User: The target is a bacterial CTP pyrophosphohydrolase.

Target sequence: MIFVALAILEQDGRFLMQLRDDIPTILYPGVWGLFGGHLEAGESPEIGLKRELKEEINYEAPSLRYFRSYNDDNLSRYLYHVPLTVELEKLVQTEGQDLALLPPDAIRQGEYYSQKINQTRPLGKIHRQILLDFIELEL

Starting minibinder: MANLSPEERERYVARERERALPALREALEQIDEGVPPELSPARAKYAGKTRKRVKEILYNLFPRVFSPEQIQKIVQYLPPRN

Folding the sequences together gives this model.
């Protein structure tokens, strides 16, 4: 069983996402997805998510609020709401093609324009559904 | 790479999986014996990638083969990024 923790990073009703690298050997290549990652052995989802946000975008999350878990046959996803309390320009992305704050309309449309690659790319299906669920239940 | 069909992408992943698995198993045995592992091909393949990205690749290629502890052992000997 594989465990990941993912962040619904939210600022004023918009959601921070990464445009994932288009590499055939990773999941969800070349689509907009949430930040987060695999838990280390014995690591709680909260500790792992804070570690991943620091590693991925140099963000020190001030708080995490559990939202839901989304599970497949061999993958468990822990989802947390995380307030984004800094301007986008303060973040330092270490992997990926782009990052952006997506408005709810982009989540509903299921695609968004990437400034860095001058292309519109889809949102990952699971991550889009998670955000749609969050919008319906919490906003 | 961006334009691979689902079938082409699956075949690419299958080739990568088949080619890399024996070497990674041998490297884990070396690590467990206290011997420096032979990972030169993996280091070349993953040059410039973060440890996080290498973990993602290994979890995707080998979702039911290696434990989290084994993945961590392998990754410690790969690119020092992050």
């Amino acid at each position: 069983m594989i465990f990941v923790a993912l962040a619904i990073l939210e600022q004023d009703g918009r959601f921070l996402m990464q445009l994932r690298d288009d590499i055939p050997t990773i999941l969800y290549p070349g689509v907009w997805g949430l930040f987060g990652g695999h838990l280390e052995a014995g690591e709680s989802p909260e500790i792992g998510l804070k570690r991943e946000l620091k590693e991925e975008i140099n963000y020190e999350a001030p708080s995490l609020r559990y939202f839901r878990s989304y599970n497949d046959d061999n993958l468990s996803r822990y989802l947390y709401h995380v307030p984004l309390t800094v301007e986008l320009e303060k973040l330092v992305q270490t992997e990926g093609q782009d990052l952006a704050l997506l408005p709810p309309d982009a989540i509903r449309q299921g695609e968004y324009y990437s400034q860095k690659i001058n292309q519109t790319r889809p949102l990952g299906k699971i991550h889009r559904q998670i955000l749609l669920d969050f919008i319906e239940l919490e906003l | 790479m961006a334009n691979l069909s689902p079938e082409e992408r699956e075949r690419y992943v299958a080739r990568e999986r088949e080619r890399a698995l024996p070497a990674l198993r041998e490297a884990l045995e070396q690590i467990d014996e206290g011997v420096p592992p032979e990972l030169s091909p993996a280091r070349a393949k993953y040059a410039g990638k973060t440890r996080k990205r290498v973990k993602e690749i290994l979890y995707n290629l080998f979702p039911r083969v290696f434990s989290p502890e084994q993945i961590q052992k392998i990754v410690q000997y790969l690119p020092p990024r992050n």

None of these binders has been made or tested; all structures and binding effects are predictions.

In binder helix 3, Arg53 forms salt bridges with target Asp21 and Glu95, and Arg64 with target Asp73. Is Arg53His+Arg64Met likely to hurt the interaction?

Reply: Yes, it is predicted to hurt badly. No reliable binding arrangement emerges. Losing salt bridges at both sites may be responsible, and the starting design remains the running best.

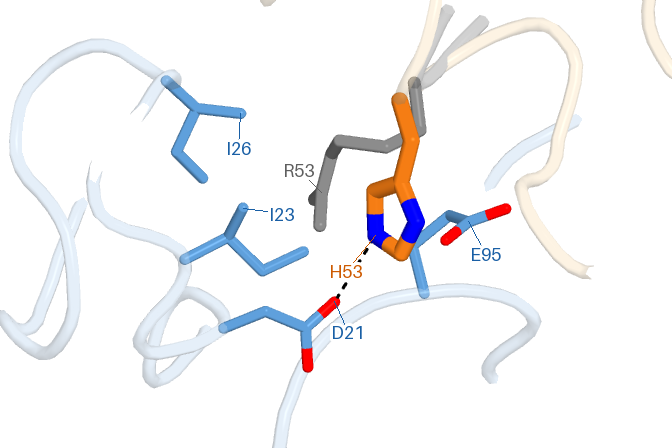
Arg53His is shown with the old side chain gray, the new one orange, and target Asp21, Ile23, Ile26 and Glu95 blue. Only one of the repeated predictions is pictured each time, with dashes for its possible hydrogen bonds; only those that persist from model to model count as bonds in the text.

User: Binder Arg9, in helix 1, pairs with target Asp22 and touches Pro24 and Pro29; binder Gln72, in helix 4, grazes target Glu40. Does Arg9Met+Gln72Leu weaken or strengthen binding?

Reply: It greatly weakens predicted binding, leaving the binder's placement uncertain. Methionine cannot supply arginine's charge, a plausible cause, though neither replacement is isolated.

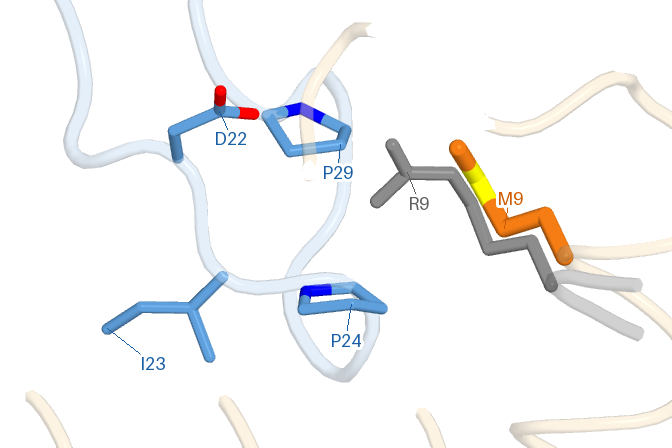
Arg9Met is shown with target Asp22, Pro24 and Pro29.

User: Returning to the salt-bridging arginines of helix 3, how would you describe the impact of Arg53Glu+Arg64Glu?

Reply: Negative, by prediction. Binder Glu53 sits near target Asp21 and Glu95, which probably repel it. The bridge to target Asp73 disappears, as does binder Pro63's backbone hydrogen bond to target Asn74.

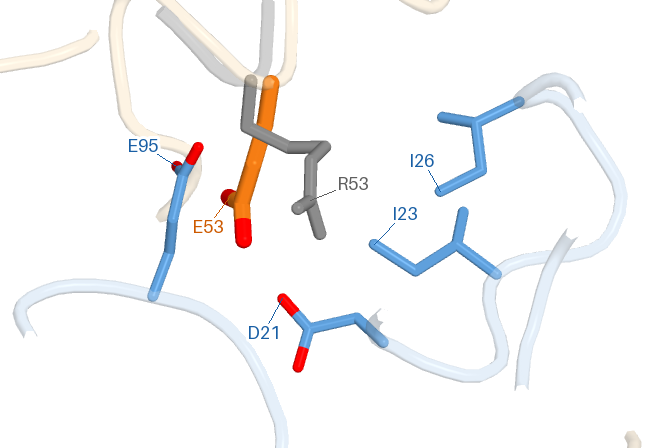
Arg53Glu appears beside target Asp21 and Glu95.

User: Binder loop residue Thr50 rests against target Glu95 and hydrogen-bonds to it, while binder Arg64 pairs with target Asp73. What does Thr50Ser+Arg64Gly do to the strength of the complex?

Reply: It weakens the modelled complex. Serine keeps the hydrogen bond, but glycine makes no lasting contact, and binder Lys55 loses its bridge to target Glu40. The missing charge pairs may explain the decline.

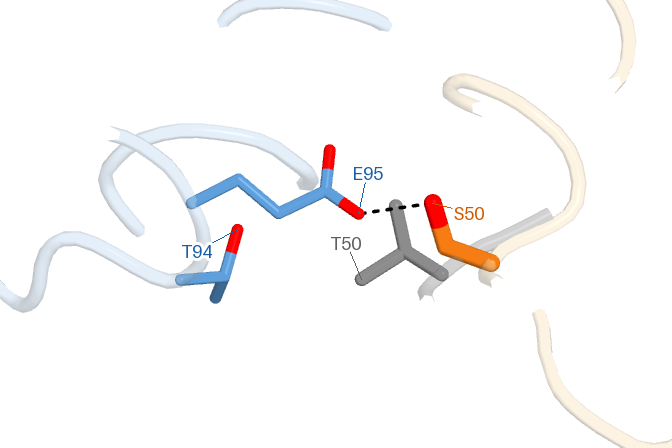
Thr50Ser is shown with target Thr94 and Glu95.

User: Binder loop residues Lys49 and Arg81 make no persistent target contact. Classify binding after Lys49Ala+Arg81Ile as increased, decreased or unchanged.

Reply: Essentially unchanged in the prediction. Neither new side chain engages the target either, which probably explains it. The starting design stays the running best.

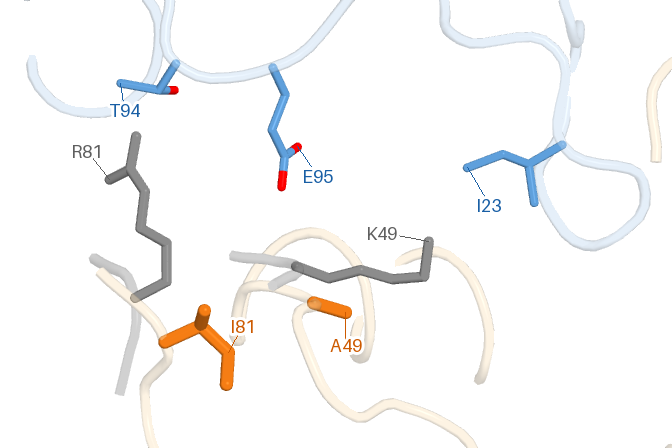
Lys49Ala+Arg81Ile is shown with target Ile23, Thr94 and Glu95.

User: Binder Ala2, in the opening loop, touches target Asp22, and binder Arg53 bridges target Asp21 and Glu95. Is Ala2Pro+Arg53Ile likely to hurt the interaction?

Reply: No, it is predicted to help, and this design becomes the running best. Proline only brushes target Asp22, while isoleucine lies against target Ile23 and Glu95. Nonpolar packing may outweigh the lost salt bridges, since charged groups must shed water to pair up, but proline could also contribute.

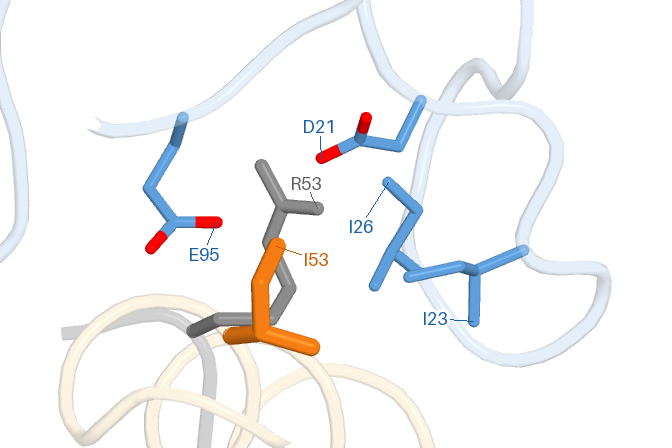
Arg53Ile appears among target Asp21, Ile23, Ile26 and Glu95.

User: Binder Ile53 now touches target Ile23, and binder Tyr59, on the same helix, meets target Ile2 and His38. Does Ile53Trp+Tyr59Glu weaken or strengthen binding?

Reply: It sharply weakens predicted binding, with no dependable complex to inspect. Tryptophan may be too bulky, and glutamate gives up an aromatic packing surface.

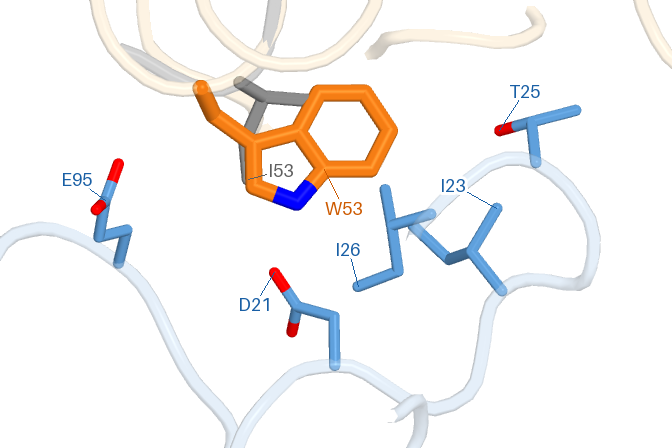
Ile53Trp is shown with target Asp21, Ile23, Ile26 and Glu95.

User: Binder Glu16, in helix 1, and Ile57, in helix 3, both touch target Thr25. How would you describe the impact of Glu16Lys+Ile57Val?

Reply: Negative, according to the prediction. Both new residues still touch target Thr25, so the contacts do not explain the decline.

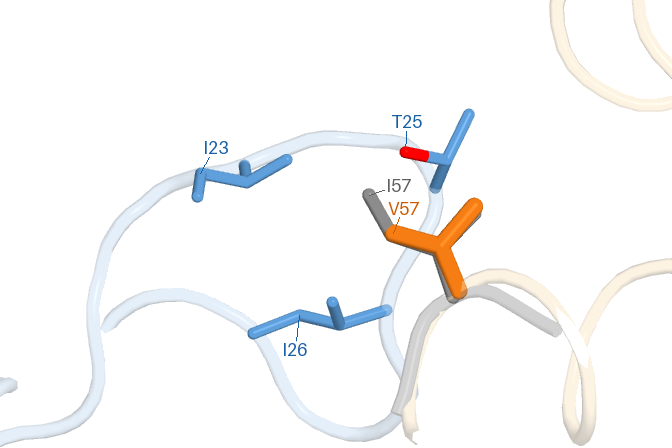
Ile57Val appears beside target Ile23, Thr25 and Ile26.

User: Binder Tyr12, in helix 1, lies against target Pro24 and Thr25; binder Leu61, in helix 3, meets that same threonine. What does Tyr12Arg+Leu61Tyr do to the complex?

Reply: It is predicted to weaken it severely, and no convincing docking emerges. Added charge at one position or added bulk at the other may spoil the fit around this target loop.

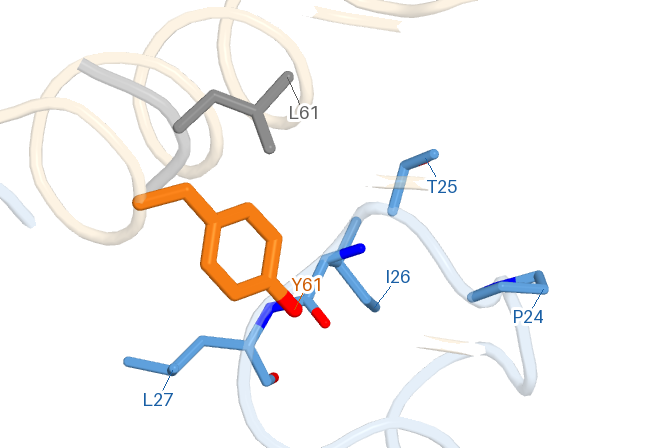
Leu61Tyr is shown with target Pro24, Thr25, Ile26 and Leu27.

User: In binder helix 3, Glu56 pairs with target Arg20, while binder Asn60 hydrogen-bonds to target Thr25's backbone. How would you classify binding after Glu56Asp+Asn60Asp?

Reply: Greatly decreased, as modelled. Binder Asp56 hardly reaches target Arg20, probably because it is shorter. Binder Asp60 bonds to target Leu27's backbone instead, and binder Ile57 loses contact with target Thr25. Keeping a charge does not guarantee keeping its salt bridge.

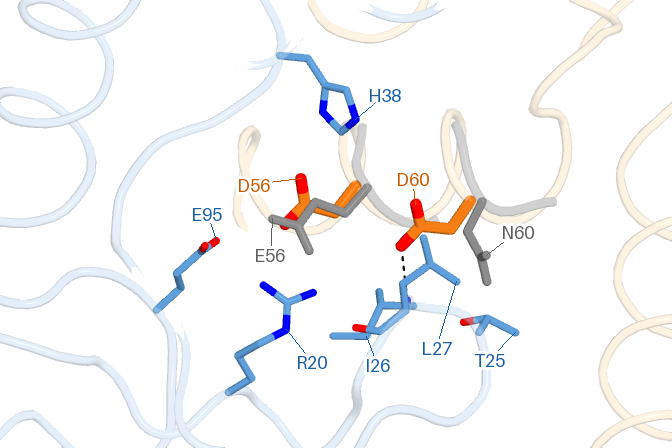
Glu56Asp+Asn60Asp appears with target Arg20, Thr25, Ile26 and Leu27.

User: Binder Tyr59 contacts target Ile2 and His38, and binder Arg64 contacts target Asp73 and Asn74. Is Tyr59Phe+Arg64Gln likely to hurt?

Reply: Yes, predicted binding suffers. Phenylalanine preserves the ring's contacts, but glutamine loses the salt bridge, and binder Pro63's hydrogen bond to target Asn74 goes too. That makes Arg64Gln the likelier cause.

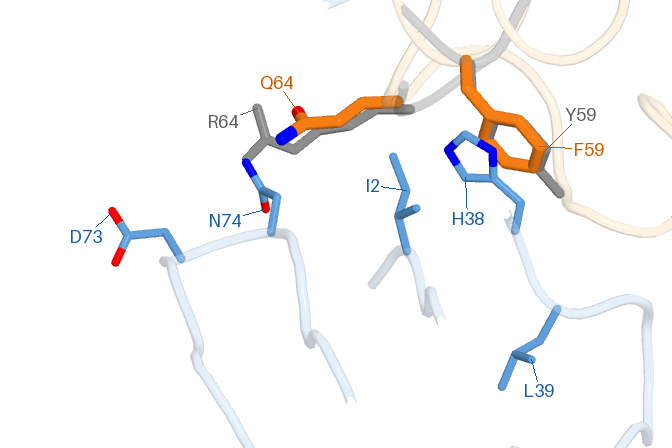
Tyr59Phe+Arg64Gln is shown with target Ile2, His38, Asp73 and Asn74.

User: Binder loop residue Leu4 skims target Pro24, while binder Tyr59 leans on target Ile2 and His38. Does Leu4Phe+Tyr59Asn weaken or strengthen binding?

Reply: It greatly weakens computed binding. Phenylalanine settles against target Pro24, and asparagine keeps both neighbors while adding a hydrogen bond to target His38. Binder Pro63 loses its hydrogen bond, but the contacts hardly explain so large a drop. Perhaps a small amide cannot replace a broad ring.

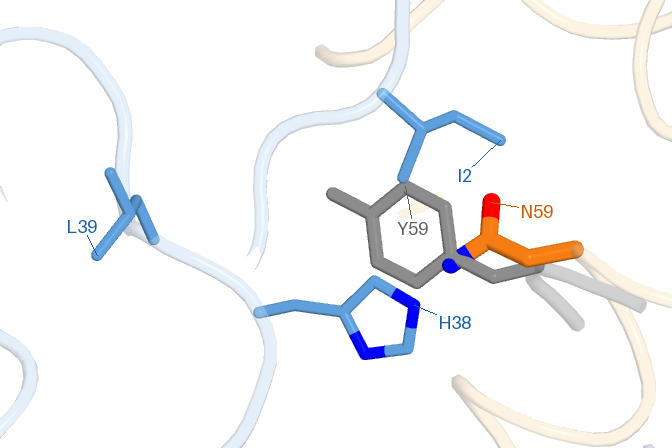
Tyr59Asn appears beside target Ile2, His38 and Leu39.

User: Binder Asn60 bonds to target Thr25's backbone and touches Ile26 and Leu27; further along helix 3, binder Pro63's backbone bonds to target Asn74. How would you describe the impact of Asn60Tyr+Pro63Gly?

Reply: Positive in the prediction, making this the running best. Both hydrogen bonds disappear, but tyrosine spreads across target Thr25, Ile26 and Leu27, and binder Ile53 gains contact with target Asp21 and Ile26. Better coverage of this largely nonpolar loop probably helps, though glycine, which scarcely touches the target, may also alter the fit.

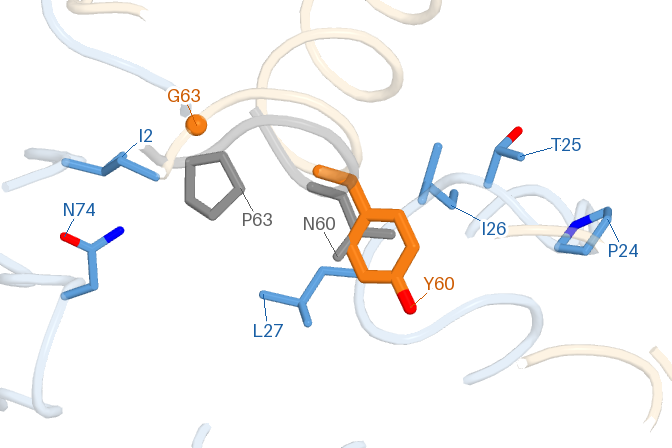
Asn60Tyr+Pro63Gly is shown with target Thr25, Ile26, Leu27 and Asn74.

User: Binder Ile53 now touches target Asp21, Ile23 and Ile26, and binder Tyr60 covers target Thr25 through Leu27. What does Ile53Arg+Tyr60Asn do to the strength of the complex?

Reply: It is expected to weaken it greatly. Arginine regains its bridges to target Asp21 and Glu95, and asparagine its backbone hydrogen bond, but arginine misses target Ile23 and asparagine covers less of the loop. This patch appears to reward packing over those polar bonds.

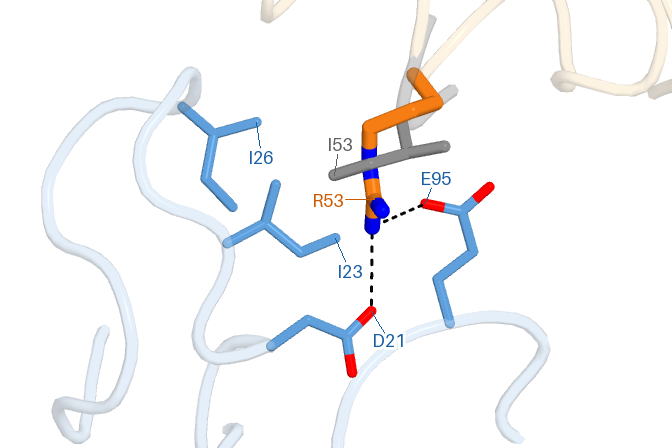
Ile53Arg appears among target Asp21, Ile23, Ile26 and Glu95.

User: Binder Ile57 sits against target Ile23 and Thr25, and binder Glu69, in helix 4, brushes target Ala41. Classify binding after Ile57Asp+Glu69Lys as increased, decreased or unchanged.

Reply: Sharply decreased, by prediction, and the binder cannot be placed reliably. Putting aspartate's charge against a nonpolar patch is a plausible cause, though lysine may contribute.

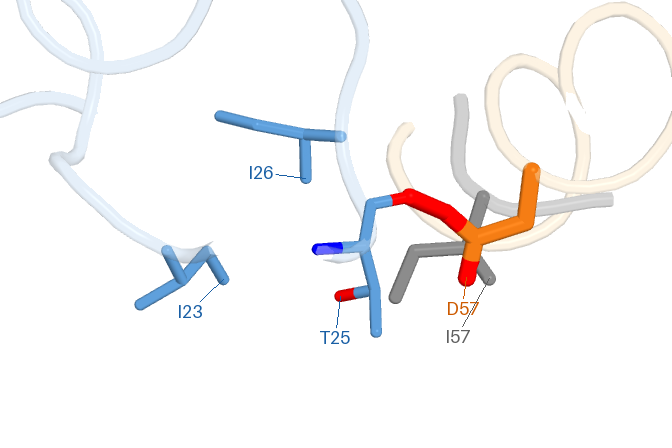
Ile57Asp is shown with target Ile23, Thr25 and Ile26.

User: Binder Lys49 still has no lasting target partner, while binder Arg64 pairs with target Asp73. Is Lys49Leu+Arg64Pro likely to hurt the interaction?

Reply: Yes, it is predicted to hurt. Leucine finds no steady partner, proline loses the salt bridge, and binder Ile53 loses target Asp21 and Ile26. As in the other designs replacing Arg64, the missing positive charge is a likely factor.

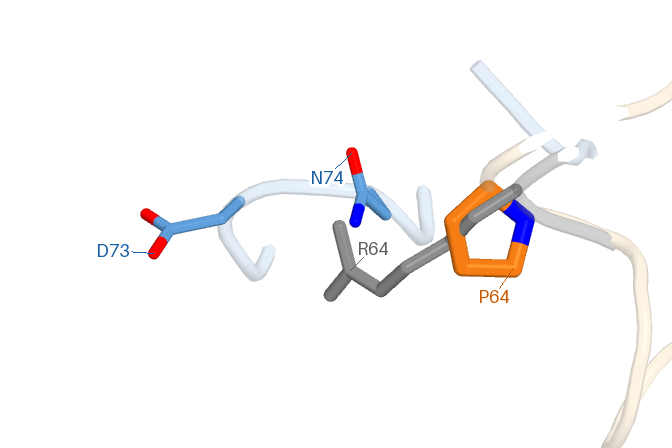
Arg64Pro appears beside target Asp73 and Asn74.

User: Binder Thr50 hydrogen-bonds to target Glu95, and binder Tyr60 lies across target Thr25 through Leu27. Does Thr50Ser+Tyr60Asn weaken or strengthen binding?

Reply: It weakens predicted binding. Serine keeps its bond and asparagine bonds to target Thr25's backbone, but binder Arg9 and Ile53 lose their links to target Ile26. Losing the ring probably loosens the fit. The steeper fall with Ile53Arg+Tyr60Asn suggests that isoleucine matters as well.

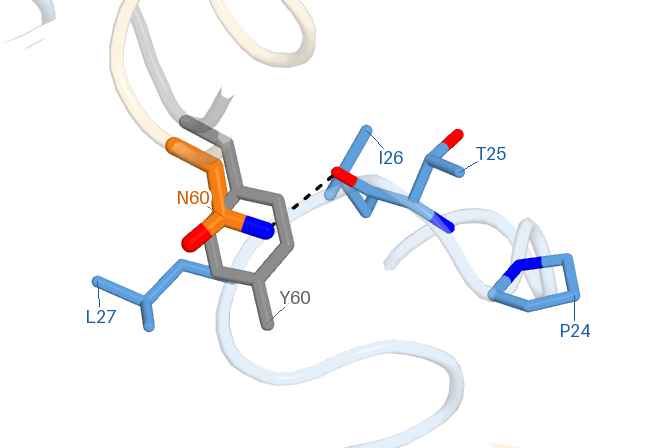
Tyr60Asn is shown with target Pro24, Thr25, Ile26 and Leu27.

User: Which design is best overall, and what does this target want from a binder?

Reply: The best carries Ala2Pro+Arg53Ile+Asn60Tyr+Pro63Gly and is predicted to bind far better than the start.

Final sequence: MPNLSPEERERYVARERERALPALREALEQIDEGVPPELSPARAKYAGKTRKIVKEILYYLFGRVFSPEQIQKIVQYLPPRN

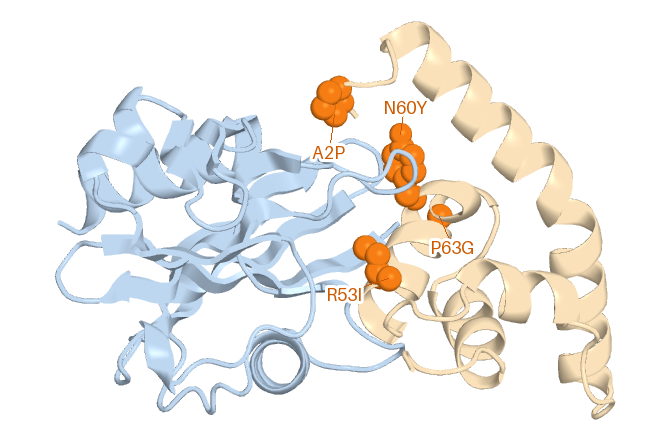
The whole complex shows the target in pale blue and the binder in pale orange, with side chains that differ from the start as orange spheres.

The predictions favor close nonpolar packing around the target loop from Ile23 to Leu27, supplied by binder Ile53, Ile57, Leu61 and the rings of Tyr12 and Tyr60. They also favor an aromatic residue at binder position 59, against target Ile2 and His38.

Around this packing, they favor long charged side chains: binder Glu56 for target Arg20, binder Arg64 for target Asp73, and binder Arg9 for the target loop's backbone. Binder Lys52 bridges target Glu52 and Glu56, although no design replaces it.

Designs fare worse in the predictions when they put charge at binder positions 53 or 57, add large rings at 53 or 61, remove rings at 12, 59 or 60, shorten Glu56, or give up Arg9 or Arg64. Because the replacements come in pairs, each single-position preference remains an inference.